# Varying a nanobody against a DUF2185 protein

The target is a DUF2185 domain-containing protein from unclassified Dechloromonas.

Target sequence: MTWLFDQAPNCATFVTRGVIESNNPILFVSHDEDDHGWQFHGTLDAQADDARIVCLSHVLEIDPTMRDLADLPHGWVAWRQDENSPWQRELAPPEAYET

Starting nanobody, numbered sequentially along the chain: EVQLLESGGGLVQAGDSLRLSCAASGRPASEYNIGWFRQAPGKEREFVAAIVWIGGFTYYADSVKGRFTISRDNAKNTVYLQMNSLKPEDTAIYYCAANRTYKLFRLYSPENYNYWGQGTQVTVSS

All structures and effects here are computed, not measured, with each effect coming from a comparison of predicted interfaces.

## The CDR3 loop and its neighbors

In the binder's CDR3, Y102 rests against the target's D32, A92 and E95, and Y108 against its A46. After Y102G/Y108E, how well does this nanobody bind?

Prediction: Probably less well than before. No reliable binding arrangement emerges. Losing both rings, or adding a negative charge near an acidic loop, could be responsible. The starting design remains the parent sequence.

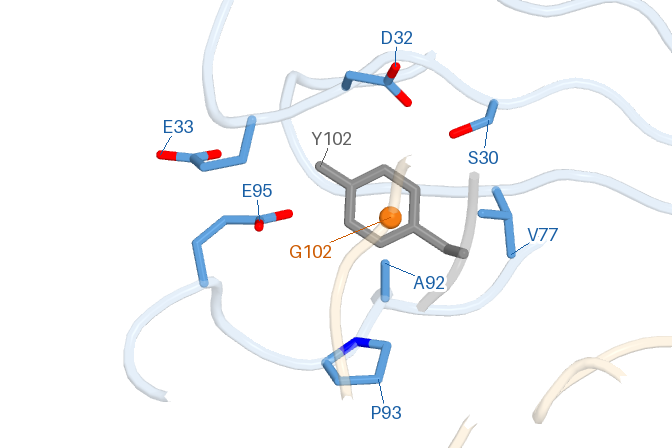
Y102G near the target's D32, A92 and E95, with the old side chain gray, the new one orange and target residues blue. Throughout, dashed lines are the polar contacts of just the one model drawn; a bond that most other predictions lack is treated as absent in the text.

The binder's V52, in CDR2, has no consistent partner, while Y108 touches the target's A46. Is V52I/Y108F a poorer binder than the parent sequence?

Prediction: No, it is about equivalent. I52 grazes the target's F28, and F108 meets its L44 and A46. The tyrosine hydroxyl seems dispensable in this pose, but neither substitution is kept.

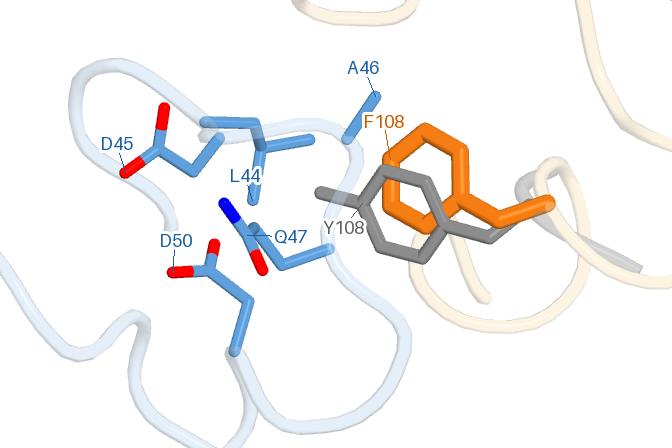
Y108F beside the target's L44, D45 and A46.

The binder's T101 hydrogen-bonds to the target's E95, and L104 lies against its F28 and H41. Does T101N/L104Y leave binding intact?

Prediction: Yes, and it improves it greatly. N101 has no lasting contact, while Y104 reaches the target's F14 and Q39. The nanobody shifts: V52 meets the target's L44, Y59 hydrogen-bonds to that residue's backbone, and G55's backbone bonds to the target's Q81. These gains may outweigh the contacts lost by the binder's F57 and D62. The pair shares the credit, and this variant becomes the parent sequence.

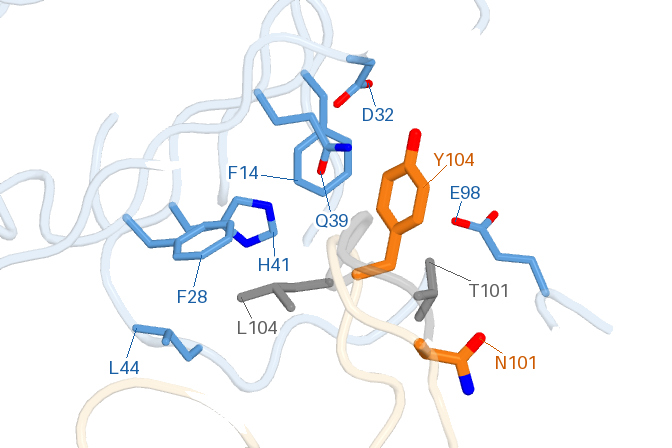
T101N/L104Y with the target's F14, F28, Q39 and H41.

The binder's K103 now forms salt bridges with the target's D32, D34 and E95, touches Q39 and makes a backbone hydrogen bond to H41. Binder Y108 hydrogen-bonds to the target's D45 and touches Q47. Is it true that K103D/Y108L would leave binding unaffected?

Prediction: No, binding would drop sharply. The complex cannot be modelled with confidence. Aspartate would face like charges and leucine cannot bond to the target's D45, so either could hurt. The pair is discarded.

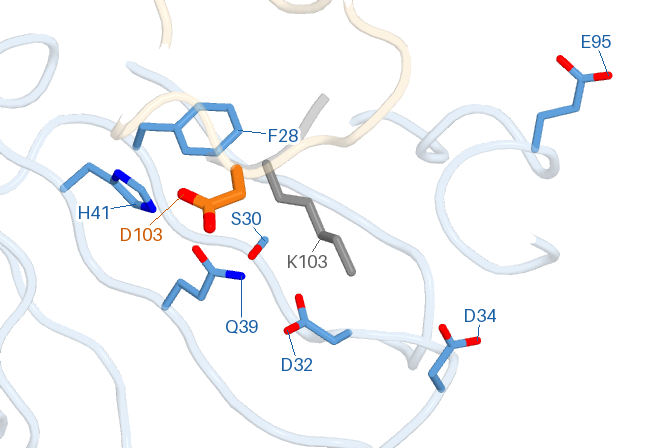
K103D among the target's D32, D34 and E95.

## Aromatic side chains in CDR2 and CDR3

The binder's W53 sits on the target's P93, and Y104 on its F14 and Q39. How well does W53Y/Y104L bind?

Prediction: Probably far less well than before. Y53 still reaches the target's P93, and L104 returns to its H41. However, the hydrogen bond from G55 to the target's Q81 disappears, as does K103's salt bridge to its D32. The harm may come from these indirect losses. The parent sequence stays.

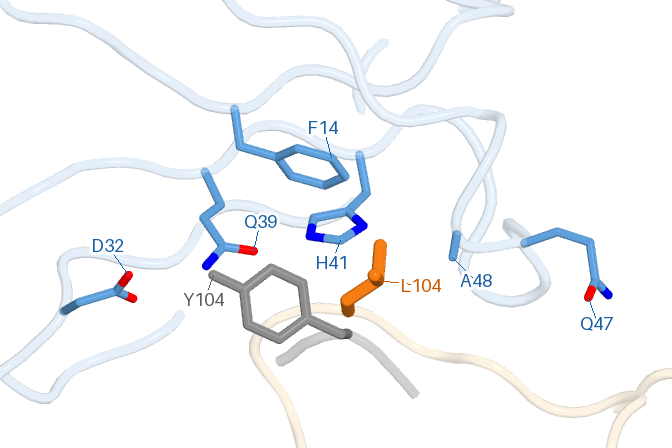
Y104L near the target's F14, Q39 and H41.

The binder's Y59 lies along the target's L44 and D45, bonding to the L44 backbone, while Y108 holds the target's D45 and Q47. Is Y59N/Y108W a poorer binder than the parent sequence?

Prediction: Yes, much poorer. It finds no convincing placement and is dropped. Asparagine is probably too short to stand in for tyrosine, and tryptophan changes both bulk and hydrogen-bond geometry.

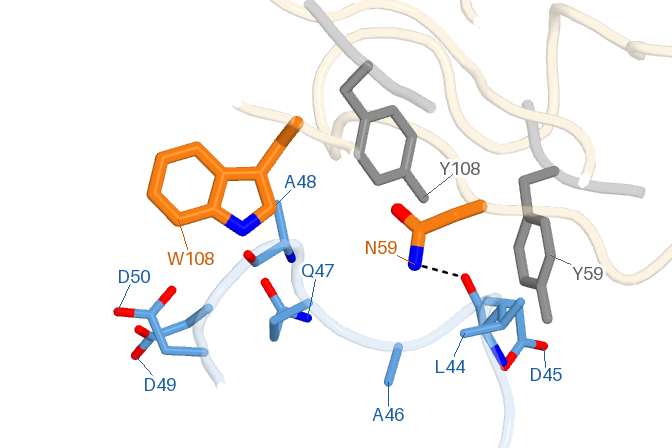
Y59N/Y108W along the target's L44, D45 and Q47.

The binder's F105 nestles among the target's F28, H41 and L44, and L107 touches its D45. Does F105K/L107Y leave binding intact?

Prediction: No, it impairs binding severely. The docking becomes uncertain, and the pair is left behind. Lysine seems ill suited to a largely nonpolar patch, though the bulkier Y107 may contribute.

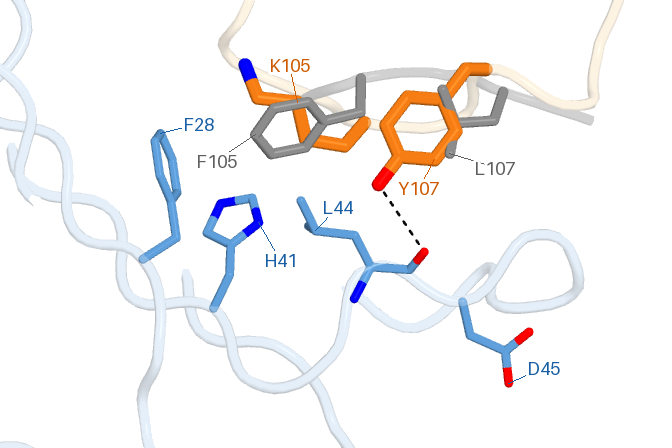
F105K/L107Y by the target's F28, H41, L44 and D45.

The binder's Y59 bonds to the backbone of the target's L44, and Y102 now leans on its P93. Is it true that Y59F/Y102F would leave binding unaffected?

Prediction: No, binding would fall steeply, with no dependable pose. Only the hydroxyl groups are removed, so at least one apparently matters. The hydrogen bond makes Y59 the natural suspect. Both tyrosines stay.

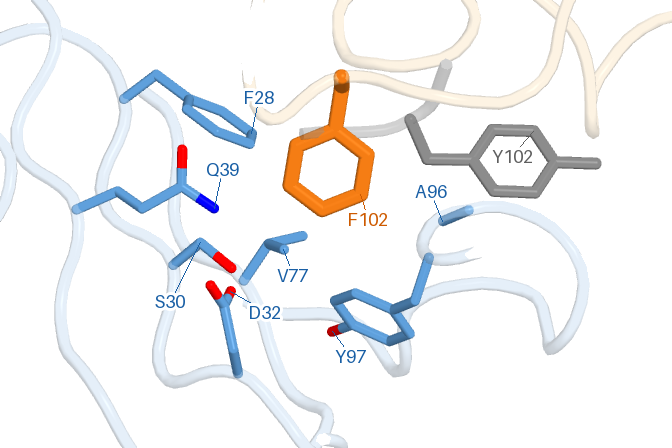
Y102F with the target's D32, V77, A96 and Y97.

The binder's W53 touches the target's P93, whereas N114 has no regular partner. After W53Y/N114D, how well does the nanobody bind?

Prediction: Probably much less well. The modelled complex is unreliable, and the variant is set aside. W53Y has again accompanied a large loss, hinting that tryptophan's broader ring matters, although extra negative charge may also suit this acidic target poorly.

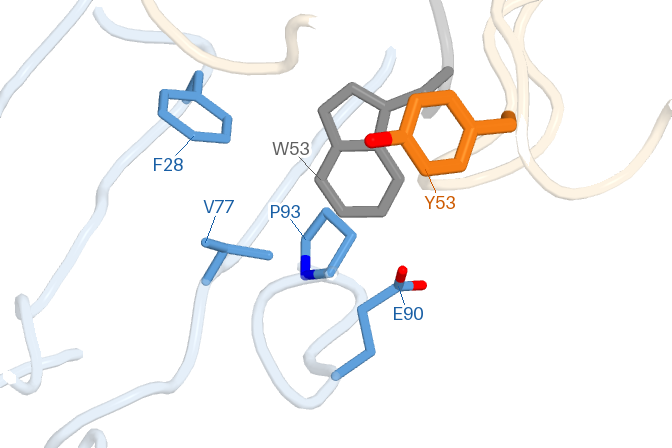
W53Y beside the target's F28, V77 and P93.

## CDR3 along the target's loops

The binder's R100 lies against the target's Y97, and Y104 against its F14 and Q39. Is R100L/Y104G a poorer binder than the parent sequence?

Prediction: No, it is a better binder. L100 meets the target's A96, and G104 only brushes its A46. Elsewhere, the binder's R27 bonds to the backbone of the target's P94, and both W53 and Y102 reach its V77. Glycine may let the loop settle more closely, or leucine may suit its nonpolar neighbor. Either way, a ring at 104 is not essential. This is the new parent sequence, retaining N101.

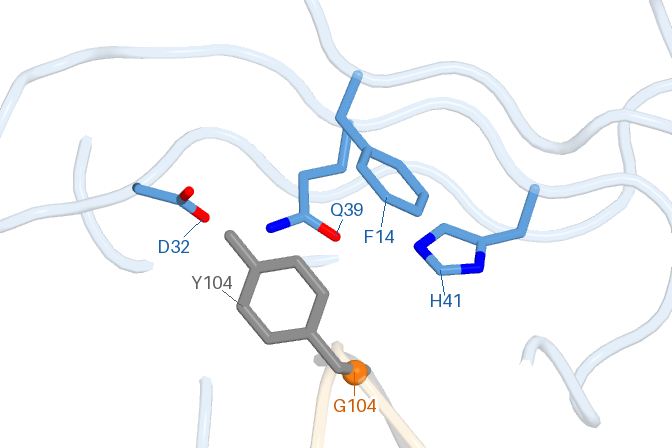
Y104G near the target's F14, Q39 and H41.

The binder's F105 contacts the target's F28, H41, L44 and D45, while Y108 bonds to D45 and touches Q47. Does F105L/Y108P leave binding intact?

Prediction: No, it badly impairs binding. No trustworthy pose is found, so neither is adopted. Leucine may underfill phenylalanine's place, while proline removes the hydrogen-bonding side chain and constrains the backbone.

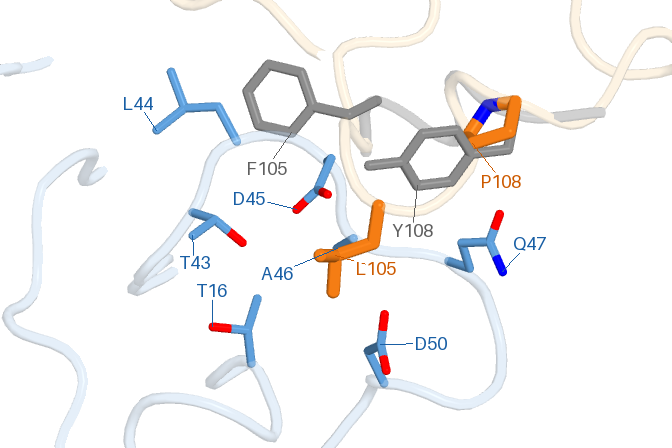
F105L/Y108P laid onto the parent sequence's pose, by the target's L44, D45 and Q47.

The binder's Y59 spans the target's T43 to D45 and bonds to the L44 backbone. Binder Y102 covers the target's V77, A92, P93 and E95. Is it true that Y59N/Y102T would leave binding unaffected?

Prediction: No, binding would drop a long way. N59 keeps only the target's D45, and T102 only its P93. The backbone hydrogen bonds from the binder's G55 and R106 also vanish. These short side chains probably cannot cover the same surface, and both are rejected.

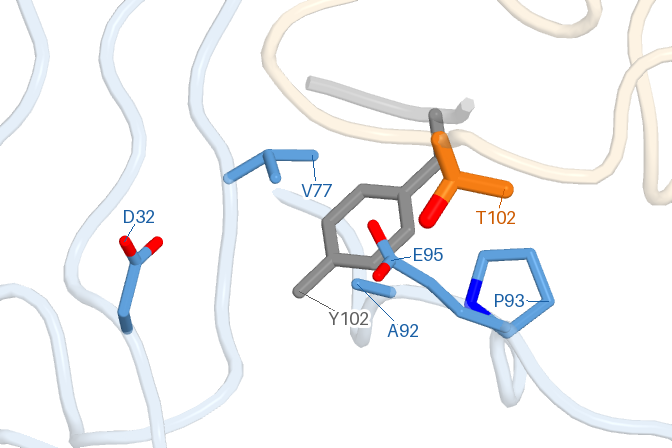
Y102T near the target's V77, A92, P93 and E95.

The binder's Y102 has those same partners, and N114 just skims the target's A96. How well does Y102I/N114H bind?

Prediction: Probably far less well than before. I102 moves to the target's A96 and Y97 and makes a backbone hydrogen bond to its Q39, while H114 touches its T99. The binder's R27 and G55 lose their hydrogen bonds. The new contacts apparently cannot replace the old arrangement, and the parent sequence is unchanged.

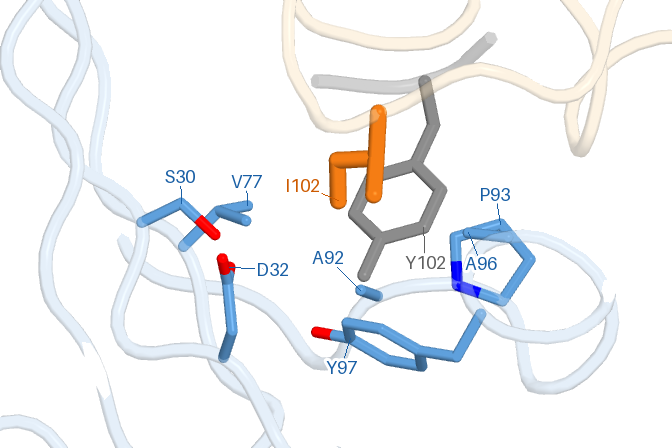
Y102I with the target's V77, P93, A96 and Y97.

The binder's G104 grazes the target's A46, while R106 shares a backbone hydrogen bond with A46 and touches A48. Is G104L/R106E a poorer binder than the parent sequence?

Prediction: Yes, a poorer binder. L104 adds no contact. E106 keeps the backbone bond, gains another hydrogen bond to the target's A48 backbone and touches its Q47, but the binder's K103 slips off the target's F28. The contacts don't clearly explain the decline, though the charge reversal may count. Neither is retained.

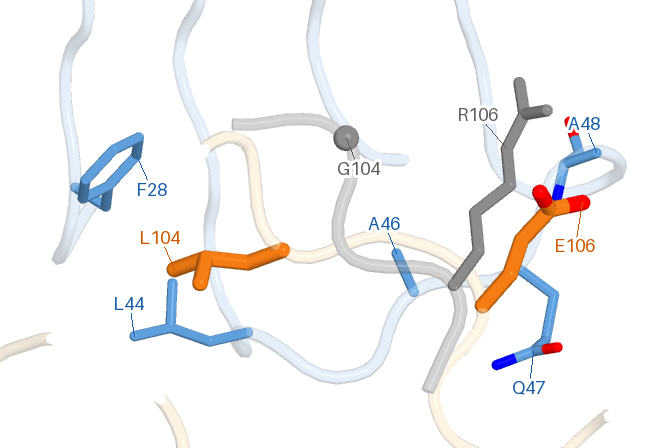
G104L/R106E beside the target's F28, A46, Q47 and A48.

## CDR2 and the surrounding contacts

The binder's V52 touches the target's L44, and W53 spreads across its F28, V77 and P93. Does V52T/W53S leave binding intact?

Prediction: No, it weakens binding drastically. The nanobody has no well-defined position, and the pair is discarded. Both substitutions put polar groups against nonpolar partners, and serine probably leaves a gap.

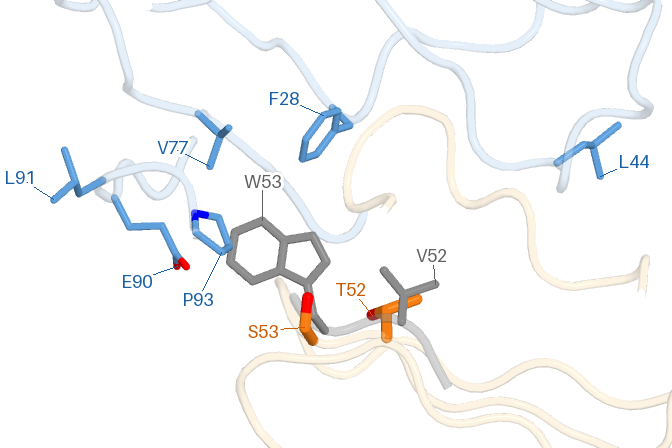
V52T/W53S facing the target's F28, L44, V77 and P93.

The backbone of the binder's G55 bonds to the target's Q81, while Y115 makes no consistent contact. Is it true that G55E/Y115F would leave binding unaffected?

Prediction: No, binding would drop heavily, leaving the pose in doubt. Glutamate may crowd the target or disturb a turn that needs glycine, though an indirect effect of F115 is possible. The parent sequence stands.

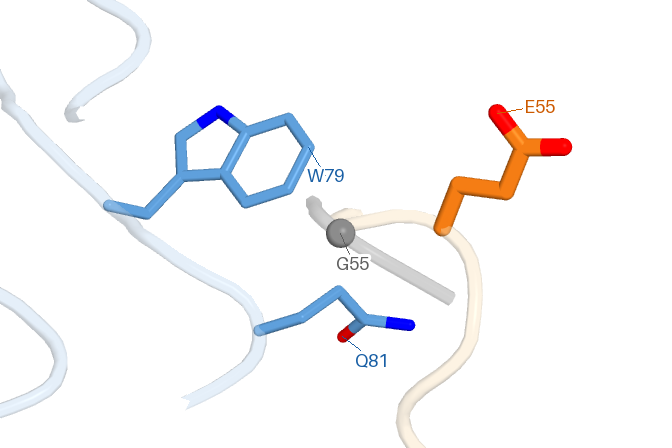
G55E near the target's W79 and Q81.

The binder's E31, in CDR1, touches the target's P93, and Y102 covers its V77, A92, P93 and E95. After E31H/Y102K, how well does the nanobody bind?

Prediction: Probably much less well. H31 keeps the target's P93 and bonds to its E95, but K102 only skims its A96 and E98. The pose shifts, giving R27 a salt bridge to the target's E95 at the cost of R27's and G55's hydrogen bonds. Better charge pairing seemingly cannot make up for the lost fit, and the variant is dropped.

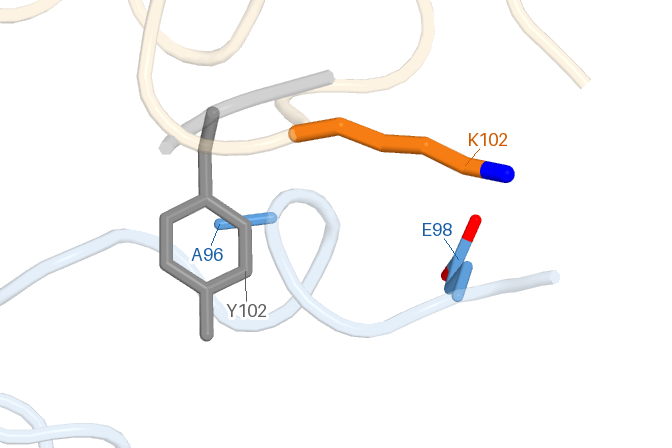
Y102K near the target's A96 and E98, with the old binder laid onto the new pose.

The binder's W53 covers the target's F28, V77 and P93, and Y108 bonds to its D45. Is W53S/Y108F a poorer binder than the parent sequence?

Prediction: Yes, far poorer. No credible complex emerges, and neither is kept. Losing tryptophan is a likely cause. Y108F was tolerated earlier alongside V52I, but that was before its hydroxyl had a partner, so it may now contribute too.

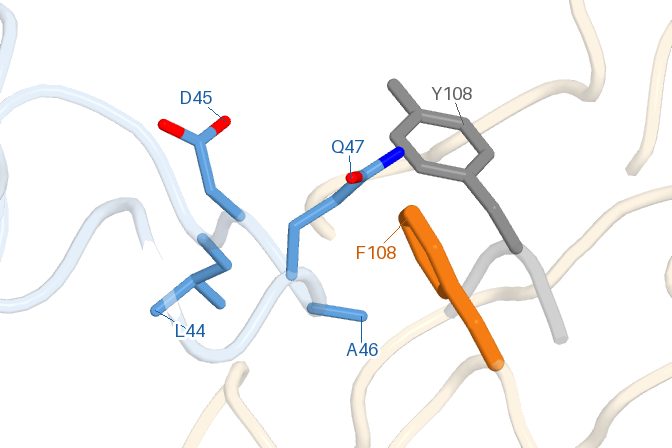
Y108F along the target's L44, D45 and Q47.

## The whole interface

The best design comes from R100L/Y104G and differs from the start by R100L/T101N/L104G. It has a confidently modelled interface and is predicted to bind far better than the starting nanobody.

Final sequence: EVQLLESGGGLVQAGDSLRLSCAASGRPASEYNIGWFRQAPGKEREFVAAIVWIGGFTYYADSVKGRFTISRDNAKNTVYLQMNSLKPEDTAIYYCAANLNYKGFRLYSPENYNYWGQGTQVTVSS

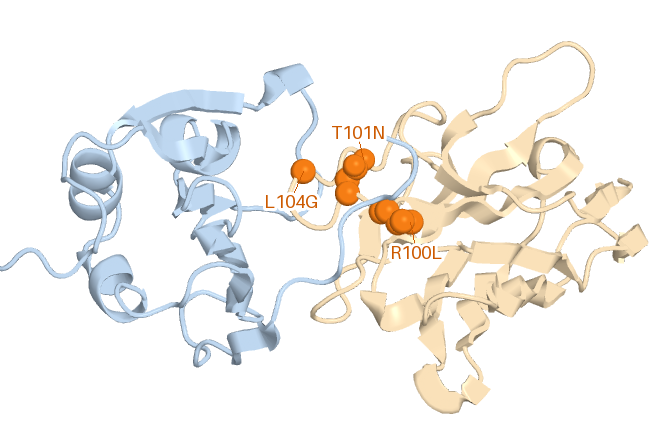
The final complex, with the target pale blue, the binder pale orange and side chains that differ from the start as orange spheres.

Because substitutions came in pairs, individual preferences are inferences. The predictions favor broad nonpolar coverage of the target's F28, V77, W79 and P93, supplied by the binder's W53, I54, F57 and Y102. Every variant replacing W53 or Y102 is predicted to bind less well, even those that keep an aromatic ring.

Along the target's L44 to Q47 loop, the predictions favor tyrosines at binder positions 59 and 108, which combine surface contact with hydrogen bonding, and phenylalanine at 105. The binder's positively charged K103 complements the target's D32, and G55 offers a backbone bond to its Q81. Position 104 has more latitude, with glycine there, leucine at 100 and asparagine at 101 forming the preferred combination.

The predictions argue against shrinking the central aromatics, stripping hydroxyls that make hydrogen bonds, or adding acidic side chains opposite this already acidic surface.